The starting design is a helical minibinder of 75 residues, and its target is an NAD(+) diphosphatase from Bacillota, possibly a single domain of that enzyme.

Target: MVCPTCGRRIYPRIIPAVIVGVTDGDRLLLTRYNRPGAYHALVAGFTEIGETLEETVRREVKEETGLDVEHVRYYKSQPWGIVDDLLAGFFCDVTGDTEIRMDDRELKEAVWTRREDIDGQPDNFSLTNEMMMLFKAGLEPKWRPESWMGFKT

Starting design: MYDFEYEALRLMLYQLRLYDDDDPDVRRLISEIEEVARNGPSRAQVIEFFRRFYRLMPYTPDFREPAKFFLKYFV

Predicted structure:
Amino acid sequence: MVCPTCGRRIYPRIIPAVIVGVTDGDRLLLTRYNRPGAYHALVAGFTEIGETLEETVRREVKEETGLDVEHVRYYKSQPWGIVDDLLAGFFCDVTGDTEIRMDDRELKEAVWTRREDIDGQPDNFSLTNEMMMLFKAGLEPKWRPESWMGFKT
Amino acid sequence: MYDFEYEALRLMLYQLRLYDDDDPDVRRLISEIEEVARNGPSRAQVIEFFRRFYRLMPYTPDFREPAKFFLKYFV
């Protein structure tokens, strides 16, 4: 793209964001804006300069919930329809202590939620809602380091 | 009842006012948001304000609070 006024080339900047399903067996970590009537969502946040997406996943989960995670695995990406940006969905497993220690600055709550207790968001088209429903159905990507090619899909 | 439209406007105004350094586009956005807030915001108005906000704000940790609100809760 070339600026019509000055003739310089303009390169659109994409600031990738991650959406993270943090799992503990049959439980998914859900977050909610801490107000009545808010619906559940997932841990999410934007990359910082010099991070891989996997590093962003670990950092955002740690910042929002105090949890350490492993087995970061890509699910899918989606354009963010409101702005010119890219969303990348990941699942990961909690490691060590499962006690949630929230960052109160973001006005949220975070709870471990069993598959059967997951309610969807109003927007059926969001990557967040898709990932929540995928986990509810037991269809989330699972970690398989040793027998990657021997597993039936 | 909870009103996500008012909260989204509140978050954007807070950040815009912190970063208002005589940029006329920032000042105009602030004024337009304030007018809509007085007159009852629609969801479509709030989304359009967020598009303008997202393009104007520098990439810094401080712009992220309203952006994360939209990312997680306002779609």
């Amino acid at each position: 793209m070339v600026c019509p006024t000055c003739g310089r080339r303009i390169y659109p900047r994409i600031i990738p964001a991650v959406i993270v399903g943090v799992t503990d067996g049959d439980r998914l970590l859900l977050t909610r804006y801490n107000r009545p009537g808010a619906y559940h969502a997932l841990v999410a946040g934007f990359t910082e300069i010099g991070e891989t997406l996997e590093e962003t996943v670990r950092r955002e989960v740690k910042e929002e919930t105090g949890l350490d995670v492993e087995h970061v695995r890509y699910y899918k990406s989606q354009p963010w329809g409101i702005v010119d940006d890219l969303l990348a969905g990941f699942f990961c497993d909690v490691t060590g202590d499962t006690e949630i220690r929230m960052d109160d600055r973001e006005l949220k709550e975070a709870v471990w939620t069993r598959r059967e207790d997951i309610d969807g968001q109003p927007d059926n088209f969001s990557l967040t809602n898709e990932m929540m429903m995928l986990f509810k159905a037991g269809l989330e990507p699972k970690w398989r380091p040793e027998s990657w090619m021997g597993f039936k899909t | 009842m909870y009103d996500f439209e008012y909260e989204a406007l509140r978050l954007m105004l807070y950040q815009l006012r912190l970063y208002d350094d005589d940029d006329p586009d920032v000042r105009r956005l602030i004024s337009e948001i304030e007018e809509v807030a007085r007159n009852g915001p629609s969801r479509a108005q709030v989304i359009e304000f967020f598009r303008r906000f997202y393009r104007l704000m520098p990439y810094t940790p401080d712009f992220r609070e309203p952006a994360k609100f939209f990312l997680k809760y306002f779609v």

The binder lays its fourth helix across the target's strands and adjoining loops. Binder Leu71 sits among target Ala17, Ala44, Phe46, Trp80 and Leu87, binder Lys68 and Lys72 both pair with target Glu64, and binder Tyr73 rests against target Tyr33. The binder's third helix covers the target loop running from Trp80 to Asp85, while its N-terminal end approaches target Tyr33 and Arg35.

Every structure and binding outcome here is a computer prediction, with nothing measured. Each round applies swaps to the best design so far, the incumbent, and is compared with it.

## Round 1

F4I and V75A leave predicted affinity essentially unchanged, so the incumbent stays. In the binder's first helix, Ile4 trades contact with target Tyr33 for Tyr39. At the C-terminus, where Val75 only grazes the target, Ala75 nestles against target Trp80 and Leu87 and forms backbone hydrogen bonds with Leu127 and Thr128. Losses elsewhere, including binder Leu71's contact with target Leu87, may offset this.

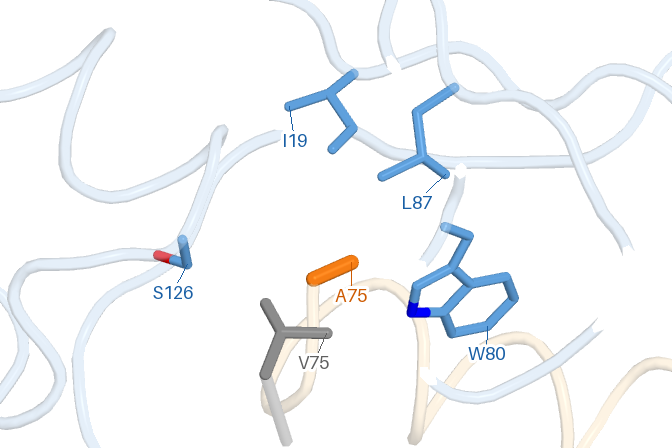
V75A near target Trp80 and Leu87, with the old binder laid onto the new pose, the old side chain gray, the new one orange and target residues blue. Dashes in these pictures mark polar contacts in a single prediction; the text follows the consensus of the predictions, so the two can differ.

## Round 2

F4L, F63N, F69A and F70L are predicted to impair binding and are dropped. No reliable pose emerges, so only the old contacts can guide us. Binder Phe4 and Phe69 lie against target Tyr33, Phe70 meets target Trp80, and Phe63 has no steady partner. Removing so many rings plausibly weakens both the interface and the binder's fold.

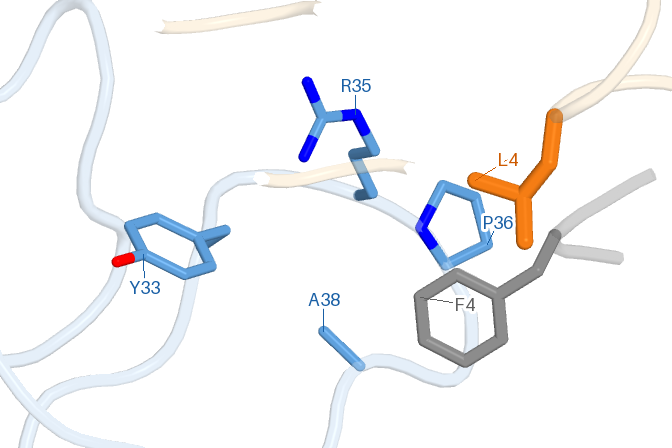
F4L beside target Tyr33, Arg35 and Ala38.

## Round 3

With F50H, F70W and Y73A, predicted affinity falls sharply, and the incumbent stands. The variant cannot be placed with confidence. Histidine is more polar than binder Phe50, which covers target Trp80, Ile82 and Val83, and tryptophan adds bulk beside Trp80. Alanine removes the ring and hydroxyl that binder Tyr73 presents to target Tyr33 and Thr31. Any of these could be responsible.

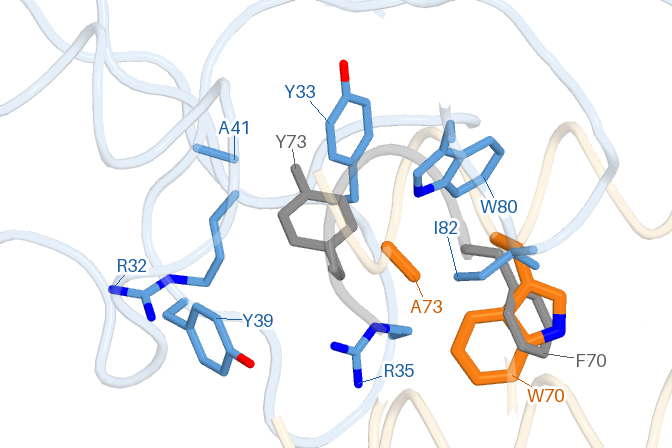
Y73A and F70W with target Tyr33, Tyr39, Trp80 and Ile82.

## Round 4

The calculation is indifferent to F74Y and V75A, and neither is kept. Binder Phe74 only brushes target Tyr39, whereas Tyr74 hydrogen-bonds to target Trp80 through its backbone, which needs no added hydroxyl. Ala75 again reaches target Trp80 and Leu127. As in round 1, binder Tyr73 loses its bond to target Thr31, so gains and losses may cancel.

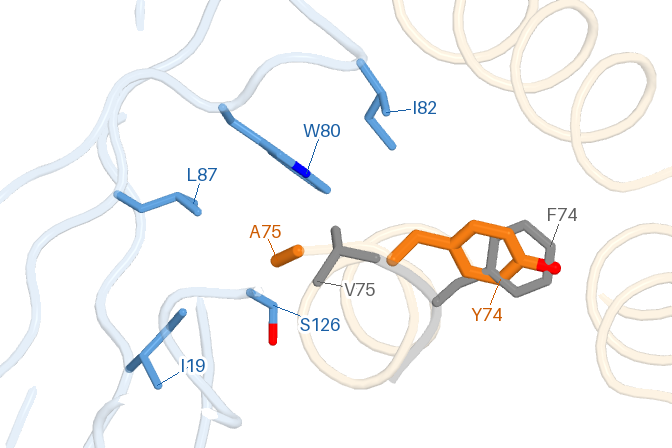
V75A and F74Y near target Trp80, Ile82 and Leu87, with the old binder laid onto the new pose.

## Round 5

P58R, D62E, R64K and V75A are predicted to improve binding, and this variant becomes the incumbent. Binder Arg58, in the loop before the fourth helix, gains a hydrogen bond to the backbone of target Arg13. Lys64 adds a salt bridge to target Glu48, though it remains near the like-charged target Arg59. Glu62 has no steady partner.

Binder Ala75 settles against target Trp80 and Leu87, its backbone bonded to Leu127 and Thr128. Since V75A has also appeared in neutral rounds, the gain probably depends on its companions.

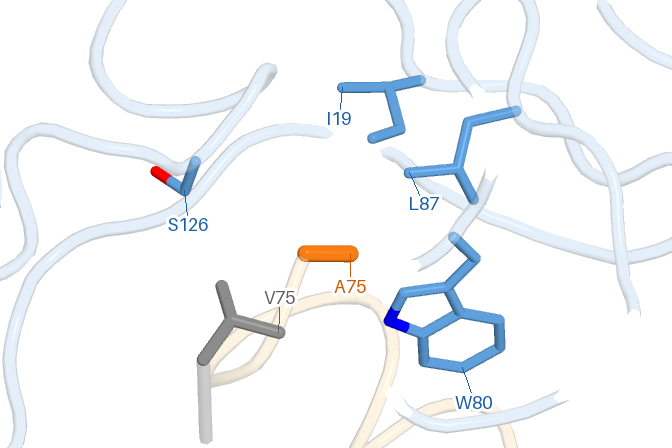
V75A among target Ile19, Trp80, Leu87 and Ser126, with the old binder laid onto the new pose.

## Round 6

The predicted effect of F4I and F74Y is positive, and both are carried forward. Binder Phe4 has no steady contact in the incumbent, while Ile4 reaches target Ala38. Tyr74 keeps the backbone bond to target Trp80 but loses contact with Ile82. These small shifts hardly explain the gain. Both swaps have featured in neutral rounds, which suggests that their value depends on the surrounding sequence.

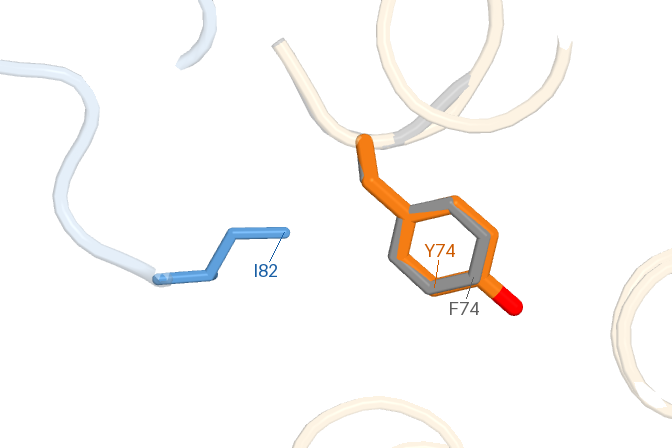
F74Y next to target Ile82.

## Round 7

E7P, F50V, E65I and F70H are strongly disfavored by the calculation and are discarded. The binder no longer finds a dependable pose. Glu7 and Glu65 contribute little contact in the incumbent, but proline can disrupt the first helix. Val50 and His70 also offer less nonpolar surface than the phenylalanines they replace around target Trp80. Damage to fold and interface cannot be separated here.

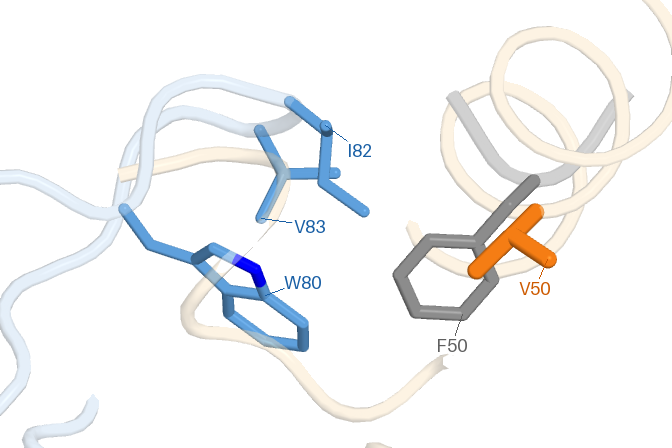
F50V by target Trp80, Ile82 and Val83, with the variant laid onto the earlier design's pose.

## Round 8

Predicted affinity falls steeply with R10E, R43E and A67P, so the incumbent holds. Binder Glu10 removes a like-charge approach to target Arg35 but finds no partner, and Glu43 loses arginine's faint contact with target Tyr39 and Asp123. Ala67 rests on target Phe46, which Pro67 scarcely reaches. Proline lacks the amide hydrogen a helix needs, so distortion of the fourth helix is a plausible cause.

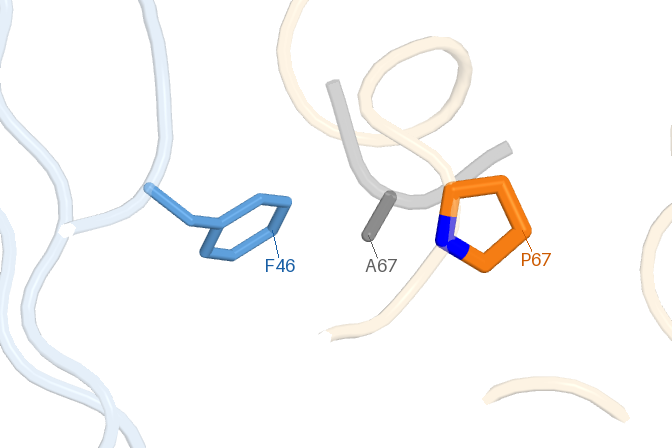
A67P beside target Phe46.

## Round 9

F63W and Y73V have a negative predicted effect and are set aside. Binder Trp63 keeps phenylalanine's contact with target Phe46 and adds Ile15. Val73 still touches target Tyr33, but gives up tyrosine's contact with Tyr39 and its hydrogen bonds to the backbone of both residues. That loss is the likelier cause, as valine has neither the reach nor the hydroxyl.

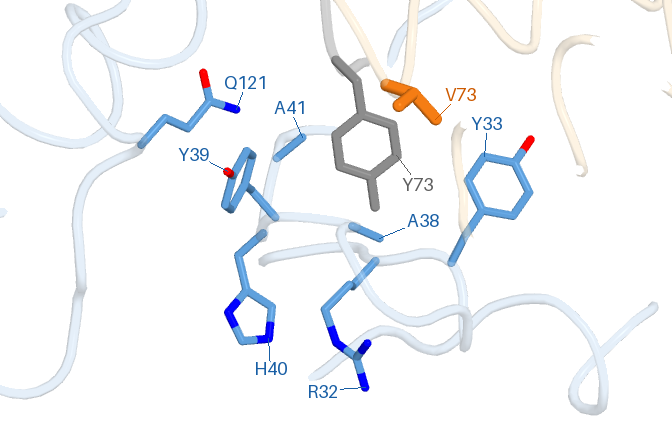
Y73V among target Tyr33, Tyr39 and Ala41.

## Round 10

The calculation disfavors R43Y and F50W, leaving the incumbent in place. Binder Tyr43 makes no steady contact, and gives up the positive charge that lay near target Asp123. Trp50 meets the same target residues as phenylalanine: Trp80, Ile82 and Val83. The larger ring may nudge the binder, since the backbone bonds from binder Tyr73 to target Tyr39 and from Ala75 to Thr128 disappear.

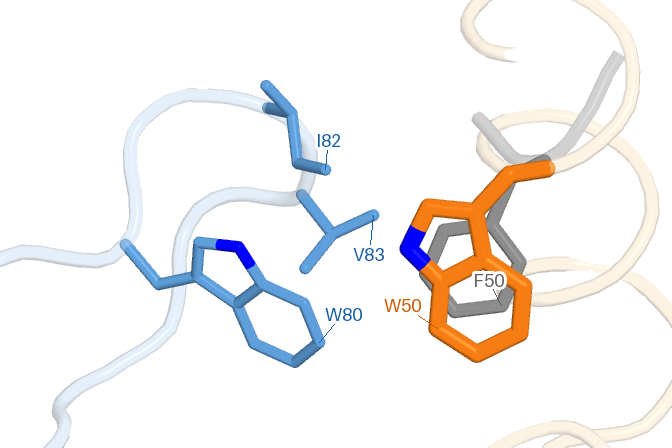
F50W against target Trp80, Ile82 and Val83.

## Round 11

Y54L, F63M, F70M and K72R are predicted to impair binding severely, and none is retained. Binder Leu54 still touches target Val83 but cannot make tyrosine's hydrogen bonds to Asp84 and Asp85. Met63 loses target Phe46, while Met70 stays against Trp80.

Binder Arg72 preserves the salt bridge to target Glu64, yet loses lysine's hydrogen bonds to Thr31 and Leu42 and approaches the positive Lys108. Keeping a charge does not guarantee the same geometry, although the blame here may be shared.

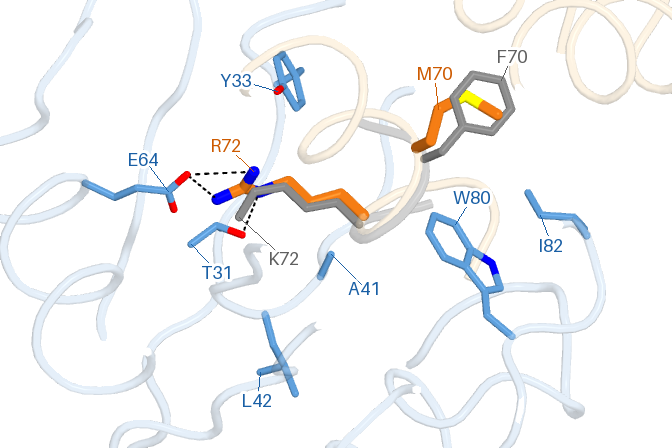
K72R and F70M with target Thr31, Leu42, Glu64 and Trp80.

## Round 12

F69M and K72F lower predicted affinity, and the incumbent remains. Binder Met69 keeps its place against target Tyr33 and adds a backbone hydrogen bond to it. Phe72 touches target Tyr33, Ala41 and Lys108, but the salt bridge to Glu64 and the bonds to Thr31, Leu42 and Gln121 are gone. Nonpolar contact seems a poor substitute for lysine's polar network.

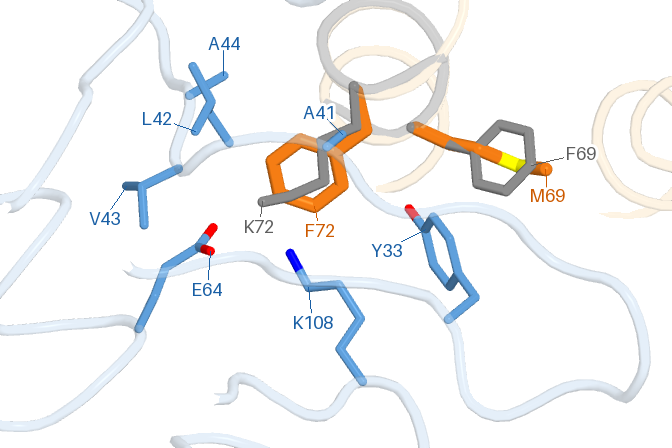
K72F and F69M near target Tyr33, Ala41, Glu64 and Lys108.

## Round 13

Y2N, Y59G, E65R and Y73N are disfavored by the calculation and go no further. Binder Asn2 lets go of the target loop around Arg35, and Gly59 retains only a trace of contact with target Ile15. Asn73 is polar but apparently too short to reproduce tyrosine's hold on target Tyr33 and Tyr39. Arg65 gains a salt bridge to target Glu106, which does not appear to repay the lost rings.

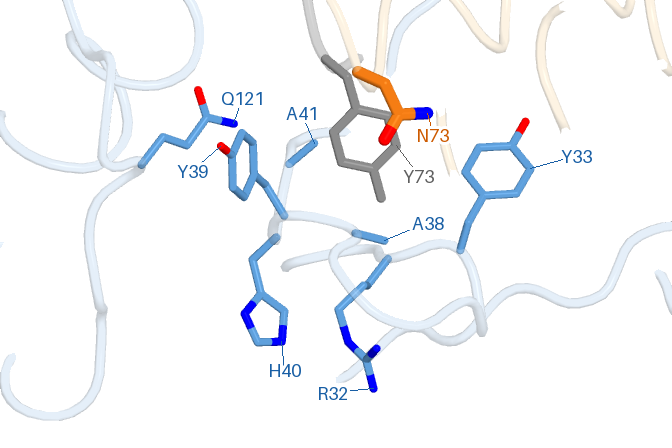
Y73N beside target Tyr33, Ala38 and Tyr39.

## Round 14

For E65A and K68E the predicted effect is negative, so the incumbent is unchanged. Binder position 65 makes only glancing contact before and after. Lys68, however, forms salt bridges with Glu60 and Glu64 on a target helix, and Glu68 places a negative charge beside those same acids. Attraction turning into repulsion is the natural reading.

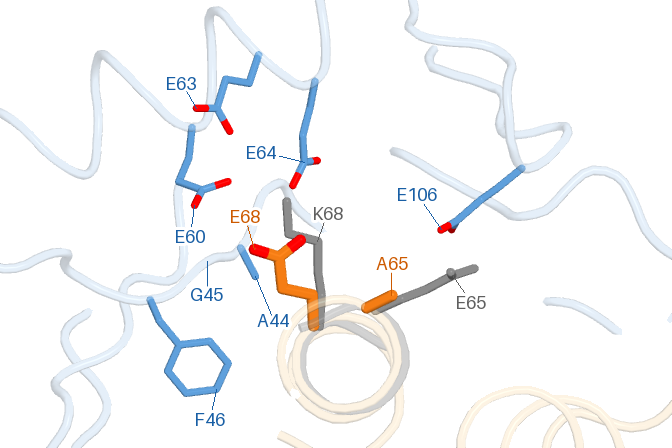
K68E and E65A with target Glu60, Glu64 and Glu106.

## Round 15

R51Y, A67V and A75H bring a large fall in predicted affinity and are rejected. Binder Tyr51 touches target Val83 but loses arginine's hydrogen bond to the backbone of Ile82. Val67 keeps target Phe46 and adds Trp80, though valine suits a helix less well than alanine. His75 bonds to target Ser126 and Thr128, abandoning alanine's seat against Trp80 and Leu87 and its backbone pairing. That site may lack room for a ring.

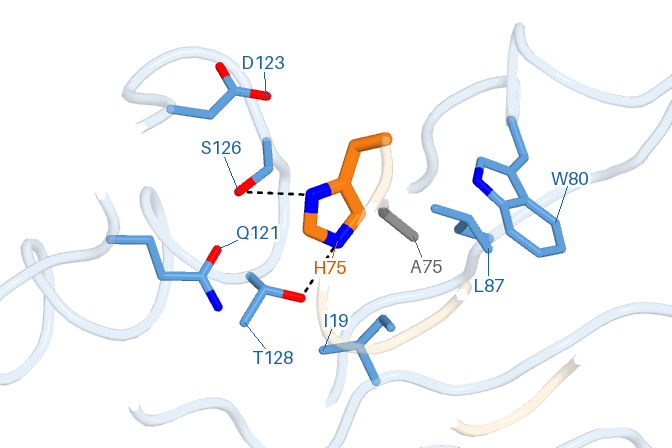
A75H among target Trp80, Leu87, Ser126 and Thr128.

## Round 16

Predicted affinity rises with M1S, Q15G and V46A, which pass into the new incumbent. None of these binder positions, at the N-terminus and in the first and third helices, steadily touches the target before or after. Elsewhere, binder Lys64 regains target Glu48 and Glu65 pairs with target Lys108, while some other contacts fade. The effect may be indirect, and the contacts do not settle its cause.

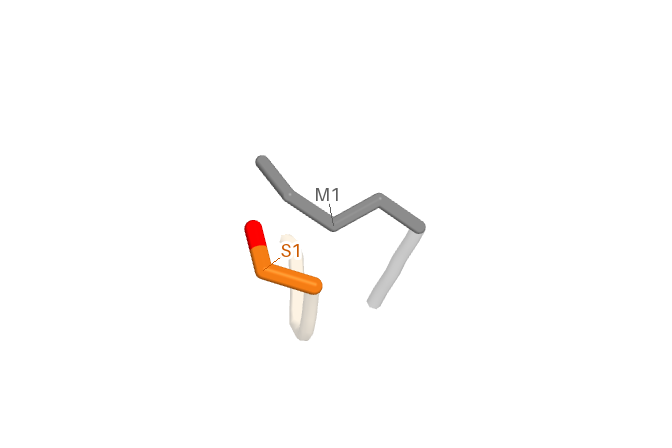
M1S, with no target residue close enough to be drawn.

## What the target wants

The round 16 design is the best overall, with a confidently modelled interface and predicted binding far better than at the start. It carries M1S, F4I, Q15G, V46A, P58R, D62E, R64K, F74Y and V75A.

Final design: SYDIEYEALRLMLYGLRLYDDDDPDVRRLISEIEEVARNGPSRAQAIEFFRRFYRLMRYTPEFKEPAKFFLKYYA

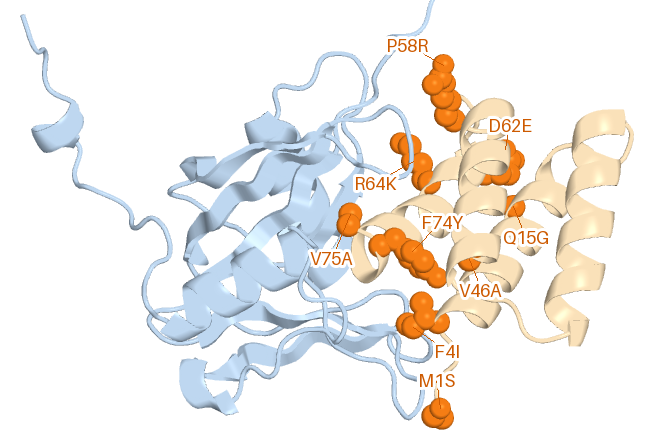
The whole final complex, with the target pale blue, the binder pale orange and side chains that differ from the start as orange spheres.

Because the swaps come in groups, preferences at single positions are inferences. The predictions favor a nonpolar center, with binder Phe50 and Phe70 around target Trp80 and binder Phe63 and Ala67 against target Phe46. Binder Leu71 lies between those target rings, though it is never varied. A small Ala75 lets the binder's C-terminus pair with the backbone of target Leu127 and Thr128.

Around that center, the predictions favor lysines at binder positions 68 and 72, facing the target's acidic Glu60 and Glu64. They also favor tyrosines that combine a ring with hydrogen bonding: binder Tyr54 at target Asp84 and Asp85, and binder Tyr73 at target Tyr33 and Tyr39.

The changes to avoid, on these predictions, are proline within the binder's helices, a negative charge at position 68, a bulky residue at 75, smaller side chains at 54 or 73, and replacement of Phe50, Phe70 or Lys72, even by a chemically similar residue.